User: The target is the DUF6455 domain-containing protein from Roseobacteraceae.

Target sequence: MTDRTKTRRHAALLDGAARRAGVDLQEAAIAGALPFEGIGEAMQRCMACDDPDACARWQDSVCGVLPAGADGLPGFCRNRSLMAELGRQGG

Starting nanobody, numbered sequentially: QVQLQESGGGLVQAGGSLRLSCAASGSTISNNMVGWYRQAPGKQREFVAISLGERTRLAGSVKGRFTISRDNAKNTVYLQMNSLEPEDTAVYYCNVLEYYLGYWGQGTQVTVSA

Modelled complex:
Amino acid sequence: MTDRTKTRRHAALLDGAARRAGVDLQEAAIAGALPFEGIGEAMQRCMACDDPDACARWQDSVCGVLPAGADGLPGFCRNRSLMAELGRQGG
Amino acid sequence: QVQLQESGGGLVQAGGSLRLSCAASGSTISNNMVGWYRQAPGKQREFVAISLGERTRLAGSVKGRFTISRDNAKNTVYLQMNSLEPEDTAVYYCNVLEYYLGYWGQGTQVTVSA
Repeated sequence: MTDRTKTRRHAALLDGAARRAGVDLQEAAIAGALPFEGIGEAMQRCMACDDPDACARWQDSVCGVLPAGADGLPGFCRNRSLMAELGRQGG
Repeated sequence: QVQLQESGGGLVQAGGSLRLSCAASGSTISNNMVGWYRQAPGKQREFVAISLGERTRLAGSVKGRFTISRDNAKNTVYLQMNSLEPEDTAVYYCNVLEYYLGYWGQGTQVTVSA
């Protein structure tokens, strides 16, 4: 029924994946590394994900930041390229 | 559903000041990223200001003249515009990111005359 429940879930998944890749999306936006439109696009890509349950299960199996950074994100993640870009810029 | 209503625009002489307001409903702004953009006729929409919690960032062209602030009790975002110039003439839009989705108001016109 409510789009807010789906939106809230995908926002949590997006943040969770980003953090495991060593990326803080809100900090990137405030620092100017990621424009407002870029965050919205990342969220739209996440909401278009075919299997959010697989993403949630994967995140439950991972503690902390991945040794490989964005390269360790699942292949189904539509935001792998963005996370890799932000990880390189943030160092 | 998040809804935004801008107000405070109008006609002002160069050197003057205006304060824009953006009242939000359907969500609280206290933990959300909020910002202001503007669009002049025939130009692309441009970034003006962004705020998250106590952190802010202003566009270089308005730094020192504009200030973004918020009143969480009124669920309202403000843009204080001082030392206005004719080049600041534009429609000003507020924006809120709720769960990373952006919501926009309908805009308020600011016109700065020489």

Advisor: All structures and binding effects described here are computed by a prediction model, not measured experimentally.

User: In the binder, M33 touches target Q26, A29 and F36, G53 has no steady contact, and Y100 lies against target A11, Q26, I39 and M43 and hydrogen-bonds to D15. What do M33L, G53R and Y100F do?

Advisor: The variant outperforms the start in silico and becomes the current lead. R53 forms a salt bridge with target E27, and L33 adds a backbone hydrogen bond to Q26. F100 loses the D15 bond but reaches target L14 and L25. Charge pairing and nonpolar packing may both contribute.

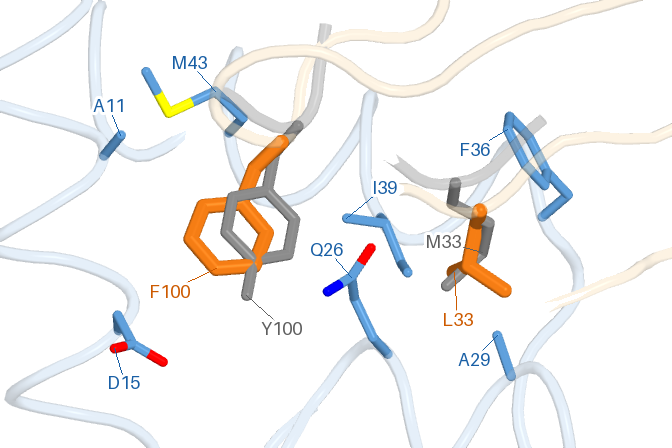
Y100F and M33L near target A11, D15, Q26 and F36, with old side chains gray, new ones orange and target residues blue. Throughout, dashed lines are the polar contacts of just the one model drawn; the text counts only contacts that most of the models share.

User: What about N32K and G102I? The old residues only graze target Q26 and F36, respectively.

Advisor: The calculation favors the pair, which joins the current lead. K32 makes no steady contact, while I102 rests on target F36, E37 and G40, probably covering surface that glycine leaves bare.

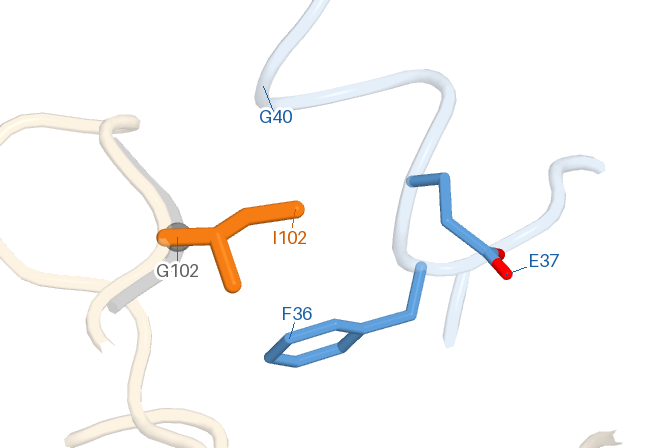
G102I beside target F36, E37 and G40.

User: Binder R55 pairs with target E27 and touches I30, and binder N95 meets F36. How do R55Y and N95F fare?

Advisor: They are strongly disfavored, and the model cannot place the binder reliably. Lost charge pairing or added bulk could matter, but no contacts are available to tell.

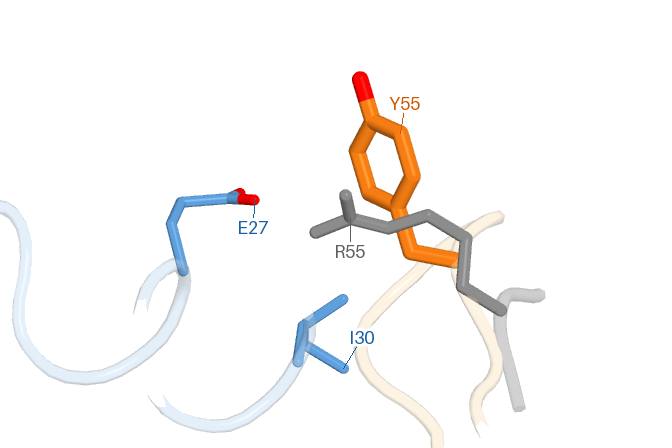
R55Y with target E27 and I30.

User: Binder L33 touches target F36, and L52 touches Q26 and I30. What happens with L33Y and L52V?

Advisor: This variant underperforms the current lead in silico. V52 keeps both contacts and Y33 reaches more of the target, but binder Y37 loses F36 and L97 loses Q26. The larger ring may displace its neighbors.

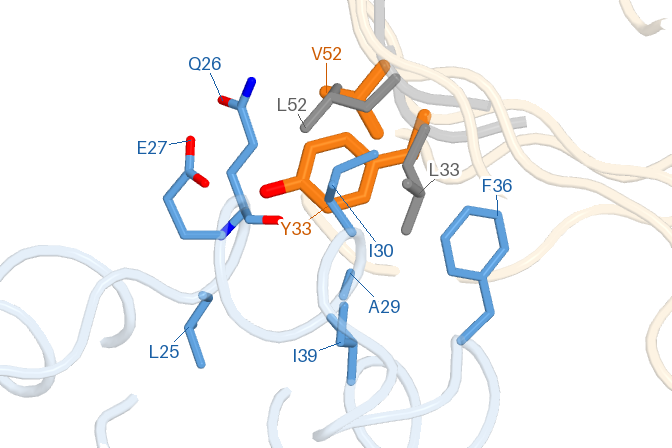
L33Y and L52V near target Q26, I30 and F36.

User: And T56V with I102W? T56 skims target I30, while I102 covers F36, E37 and G40.

Advisor: The prediction is about level, so the current lead stays. W102 touches target F36 and hydrogen-bonds to its backbone, perhaps offsetting the loss of binder Y37's bond to E37.

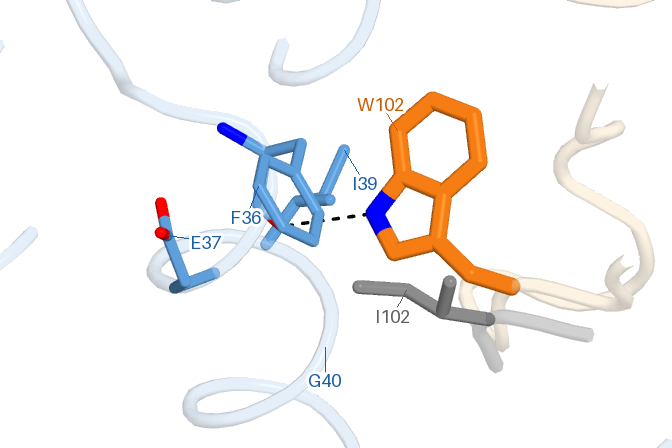
I102W near target F36, E37 and G40.

User: Neither S30 nor V34 in CDR1 steadily touches the target. What comes of S30R and V34A?

Advisor: In silico they outperform the current lead and are carried forward. Neither new residue makes steady contact, but binder N31 gains a backbone hydrogen bond to target Q26, and L33 gains Q26 and I30. The loop probably settles differently.

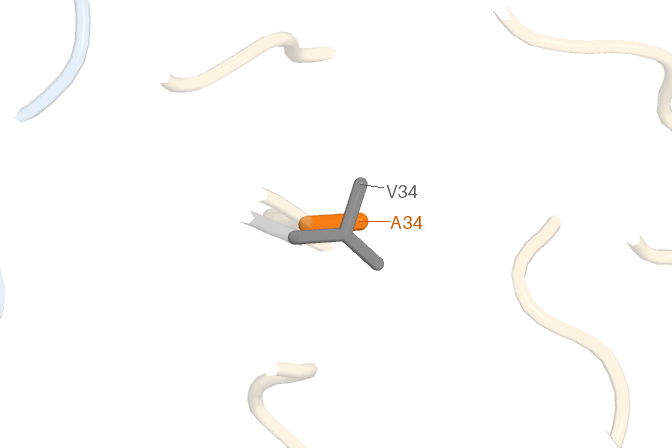
V34A, with no target residue close enough to draw.

User: What if N31Q and I102T replace the residues that bond to target Q26 and cover F36, E37 and G40?

Advisor: The calculation disfavors that. Q31 only brushes Q26, and T102 retains F36 alone. Either the lost bond or the reduced coverage could be responsible.

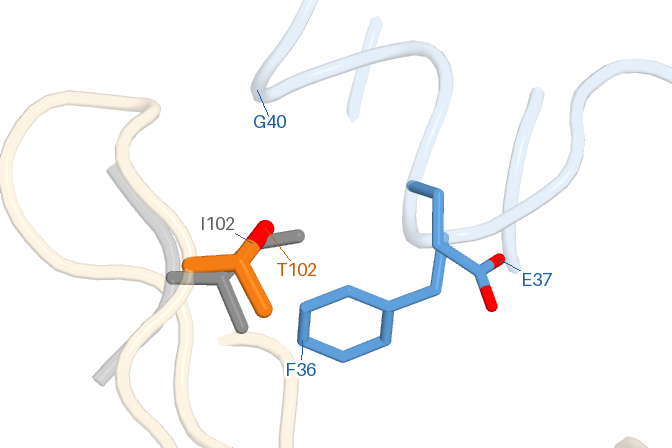
I102T beside target F36, E37 and G40.

User: Binder L52 lies on target Q26, E27 and I30, N95 on F36, and L101 on M43. How about L52D, N95S and L101D?

Advisor: The variant underperforms by a wide margin in silico. S95 keeps F36, but both aspartates nearly lose contact, and CDR1's backbone bonds to Q26 disappear. Carboxylates probably suit neither the acidic E27 nor the nonpolar M43.

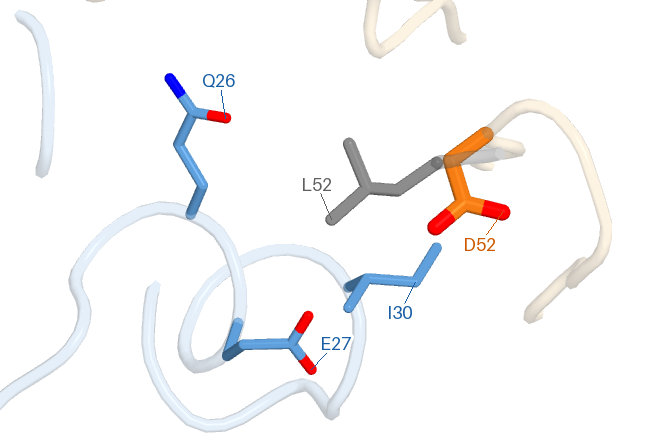
L52D near target Q26, E27 and I30.

User: Consider L33F, S51D and F100D. L33 contacts target Q26, I30 and F36, S51 grazes I30, and F100 nestles among A11, L14, D15, L25, I39 and M43.

Advisor: These are heavily disfavored, with no dependable binding pose predicted. A negative charge in a largely hydrophobic pocket beside target D15 is a plausible cause, though the other mutations may contribute.

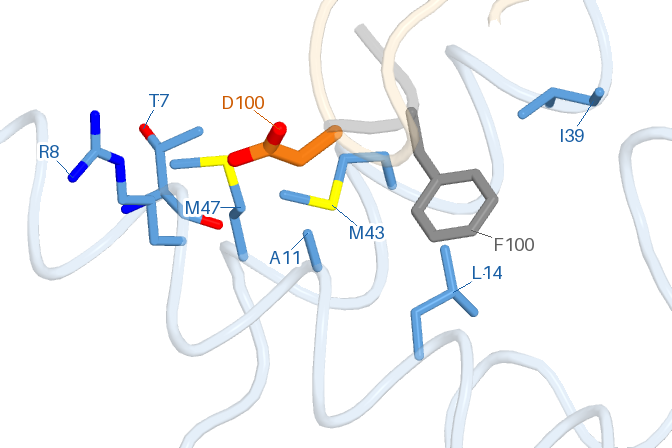
F100D near target A11, L14, I39 and M43, with the variant laid onto the earlier design's pose.

User: Binder N95 touches target F36, and Y99 lies along T7, R8 and A11, hydrogen-bonding to R8. What about N95Y and Y99Q?

Advisor: The calculation sees little difference, and the current lead stands. Y95 still meets F36, while Q99 keeps T7 and A11 but loses R8. A ring is apparently tolerable at 95, and the R8 bond may be dispensable.

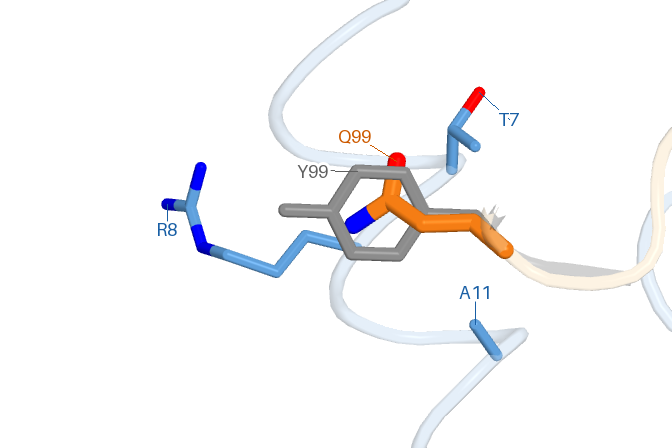
Y99Q beside target T7, R8 and A11.

User: What do I50L and R57P do? I50 touches target I30 and F36, and R57 hydrogen-bonds to the backbone of A29 and I30.

Advisor: Together they underperform in silico. L50 keeps only F36, and P57 only I30. Proline cannot donate hydrogen bonds, which likely explains part of the decline.

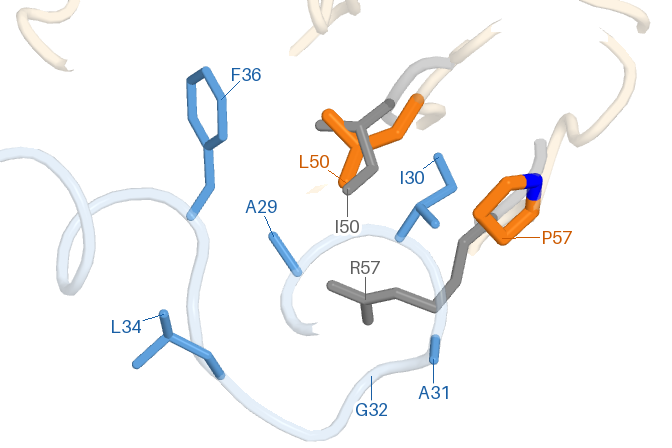
R57P and I50L near target A29, I30, G32 and F36.

User: How do K32N, R57W and V96W compare? K32 and V96 skim target Q26 and F36, and R57 makes those backbone bonds.

Advisor: They are sharply disfavored, and no trustworthy pose emerges. Tryptophan probably cannot reproduce arginine's bonds, but bulk at 96 could also disturb the binder.

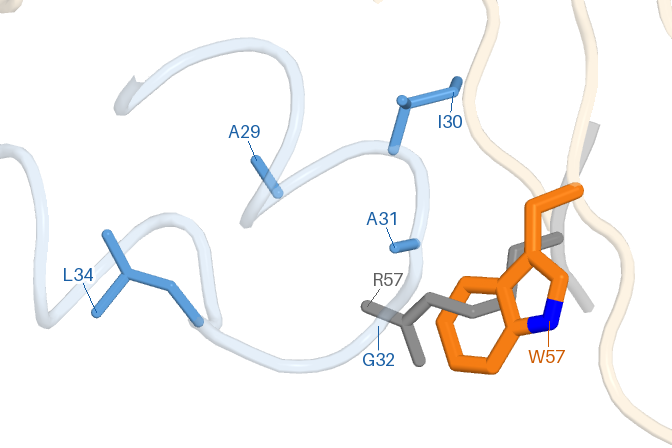
R57W near target A29, I30 and G32.

User: Take R57V, L97Y and F100T. R57 bonds to the target backbone, L97 touches target Q26, F36 and I39, and F100 fills the pocket around L14.

Advisor: The variant greatly underperforms in silico. V57 loses the bonds and Y97 retains only I39. T100 bonds to the backbone of target A11 but otherwise touches just L14 and I39. Several anchors seem to weaken at once.

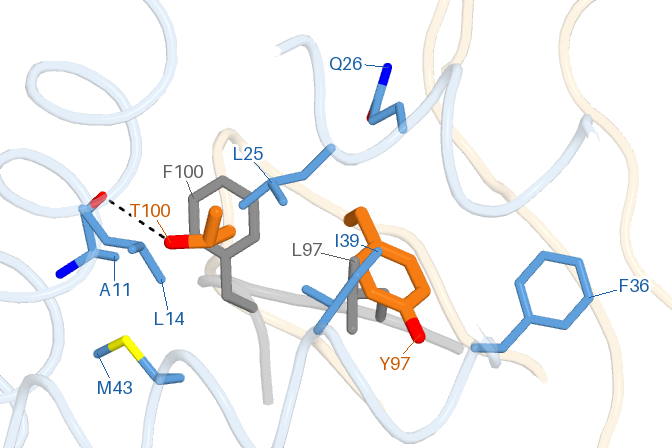
F100T and L97Y near target A11, L14, F36 and I39.

User: And L52V with V96A? L52 contacts target Q26, E27 and I30, and V96 grazes F36.

Advisor: The computed result is essentially unchanged, so neither is kept. V52 holds only I30, and A96 remains marginal. Valine's tolerance here suggests that L33Y was the costlier part of their earlier pairing.

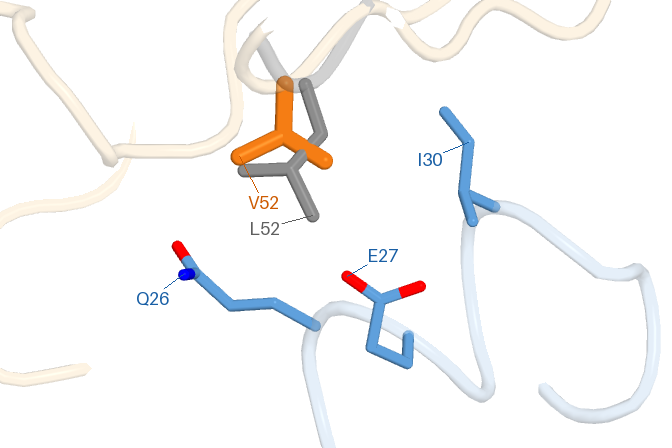
L52V beside target Q26, E27 and I30.

User: Binder R53 pairs with target E27, N95 touches F36, and Y99 bonds to R8. What follows from R53P, N95G and Y99H?

Advisor: The calculation disfavors them. The salt bridge goes, G95 hardly reaches F36, and H99 touches T7 and R8 without the bond. Since the earlier N95Y and Y99Q pair was tolerated, losing R53 is a reasonable suspect, though it is not isolated.

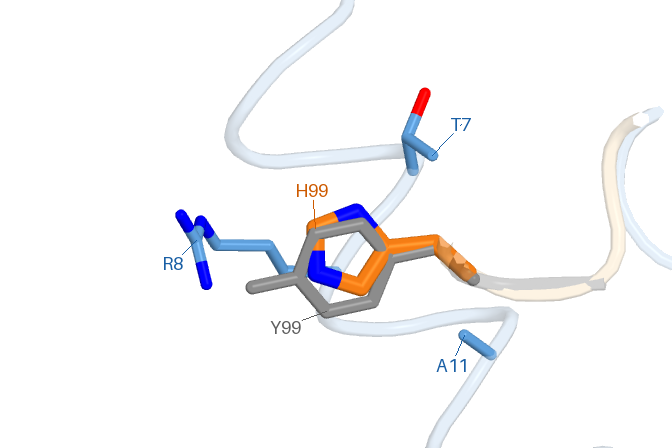
Y99H near target T7, R8 and A11.

User: What about L97P, F100L and L101F in CDR3? L97 rests on target Q26, F36 and I39, F100 occupies its pocket, and L101 touches M43.

Advisor: In silico this underperforms severely. P97 and F101 have no steady contacts, and L100 moves out to target Q44 and M47. Proline may reshape the loop, so hydrophobicity alone seems insufficient.

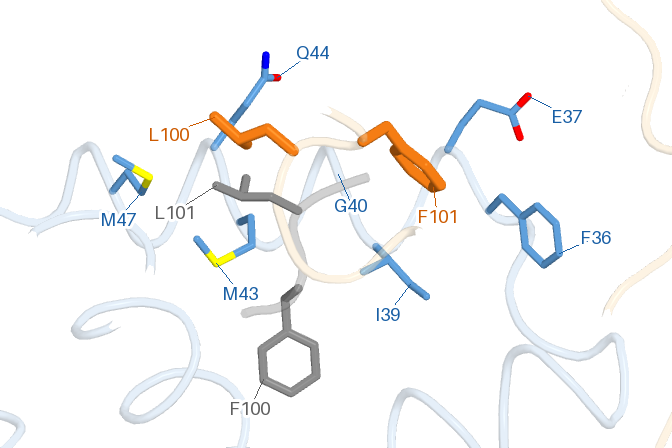
F100L and L101F near target M43, Q44 and M47, with the old binder laid onto the new pose.

User: L33 contacts target Q26, I30 and F36, while T56 skims I30. How do L33N and T56P fare?

Advisor: They are strongly disfavored, leaving the binder's placement uncertain. Asparagine may be too polar for this patch, or proline may distort CDR2.

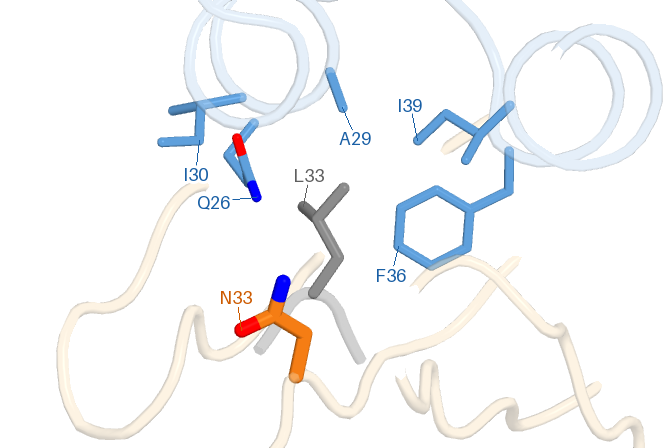
L33N near target Q26, I30 and F36.

User: What happens with L52H and T56L, where L52 lies on target Q26, E27 and I30, and T56 grazes I30?

Advisor: The pair underperforms in silico. H52 keeps only Q26, L56 stays peripheral, and binder N31 and L33 lose their backbone bonds to Q26. Histidine may fit poorly enough to unsettle CDR1.

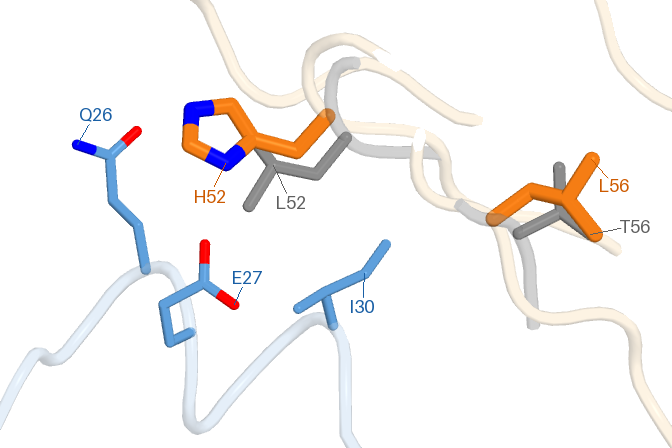
L52H and T56L beside target Q26, E27 and I30.

User: And R55H, F100Y and I102M? R55 pairs with target E27, F100 fills the pocket, and I102 covers F36, E37 and G40.

Advisor: The calculation rates this about equal, and the current lead remains. H55 loses its salt bridge, Y100 keeps the pocket and bonds to D15, and M102 retains F36 and E37. Either ring seems suitable at 100, and R53 may suffice for E27.

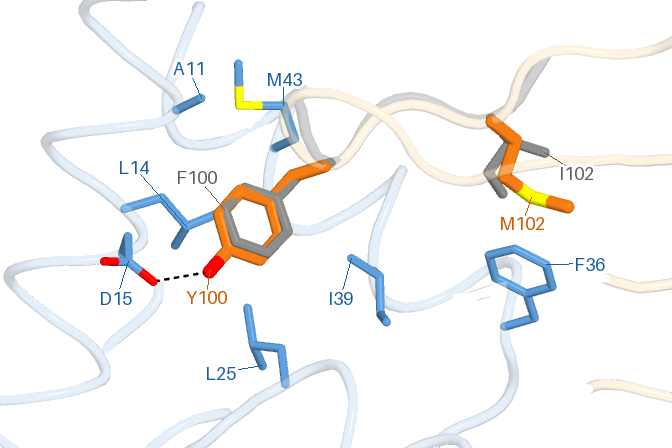
F100Y and I102M near target L14, D15, F36 and M43.

User: Which design comes out best, and what does this target want?

Advisor: The best carries S30R, N32K, M33L, V34A, G53R, Y100F and G102I. It far outperforms the start in silico, with a moderately confident predicted interface.

Final sequence: QVQLQESGGGLVQAGGSLRLSCAASGSTIRNKLAGWYRQAPGKQREFVAISLRERTRLAGSVKGRFTISRDNAKNTVYLQMNSLEPEDTAVYYCNVLEYFLIYWGQGTQVTVSA

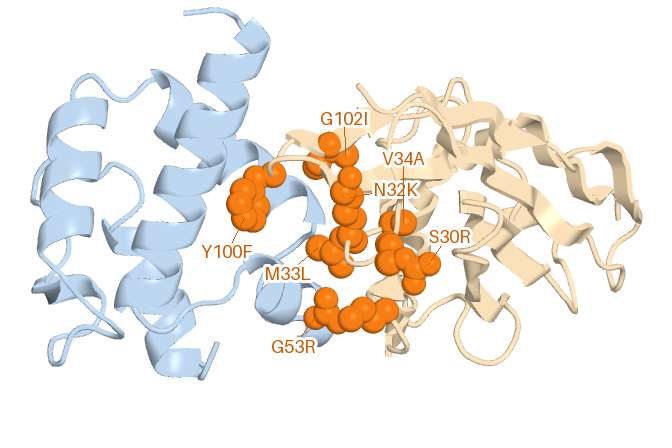
The final complex, target pale blue and binder pale orange, with side chains that differ from the start as orange spheres.

The predictions favor phenylalanine or tyrosine at binder position 100, in the pocket formed by target A11, L14, L25, I39 and M43. They favor hydrophobic coverage of target I30 and F36 by binder L33, I50, L97 and a sizable residue at 102, with leucine or valine at 52. Polar support comes from binder R53 and R55 at target E27, R57 at the A29 and I30 backbone, and CDR1 backbone bonds to Q26. Binder positions 95 and 99 appear more forgiving.

The calculation disfavors variants with aspartate at 52, 100 or 101, proline in the contacting loops, a ring or asparagine at 33, or a replacement for R57. Because mutations always come in groups, these individual preferences remain inferences.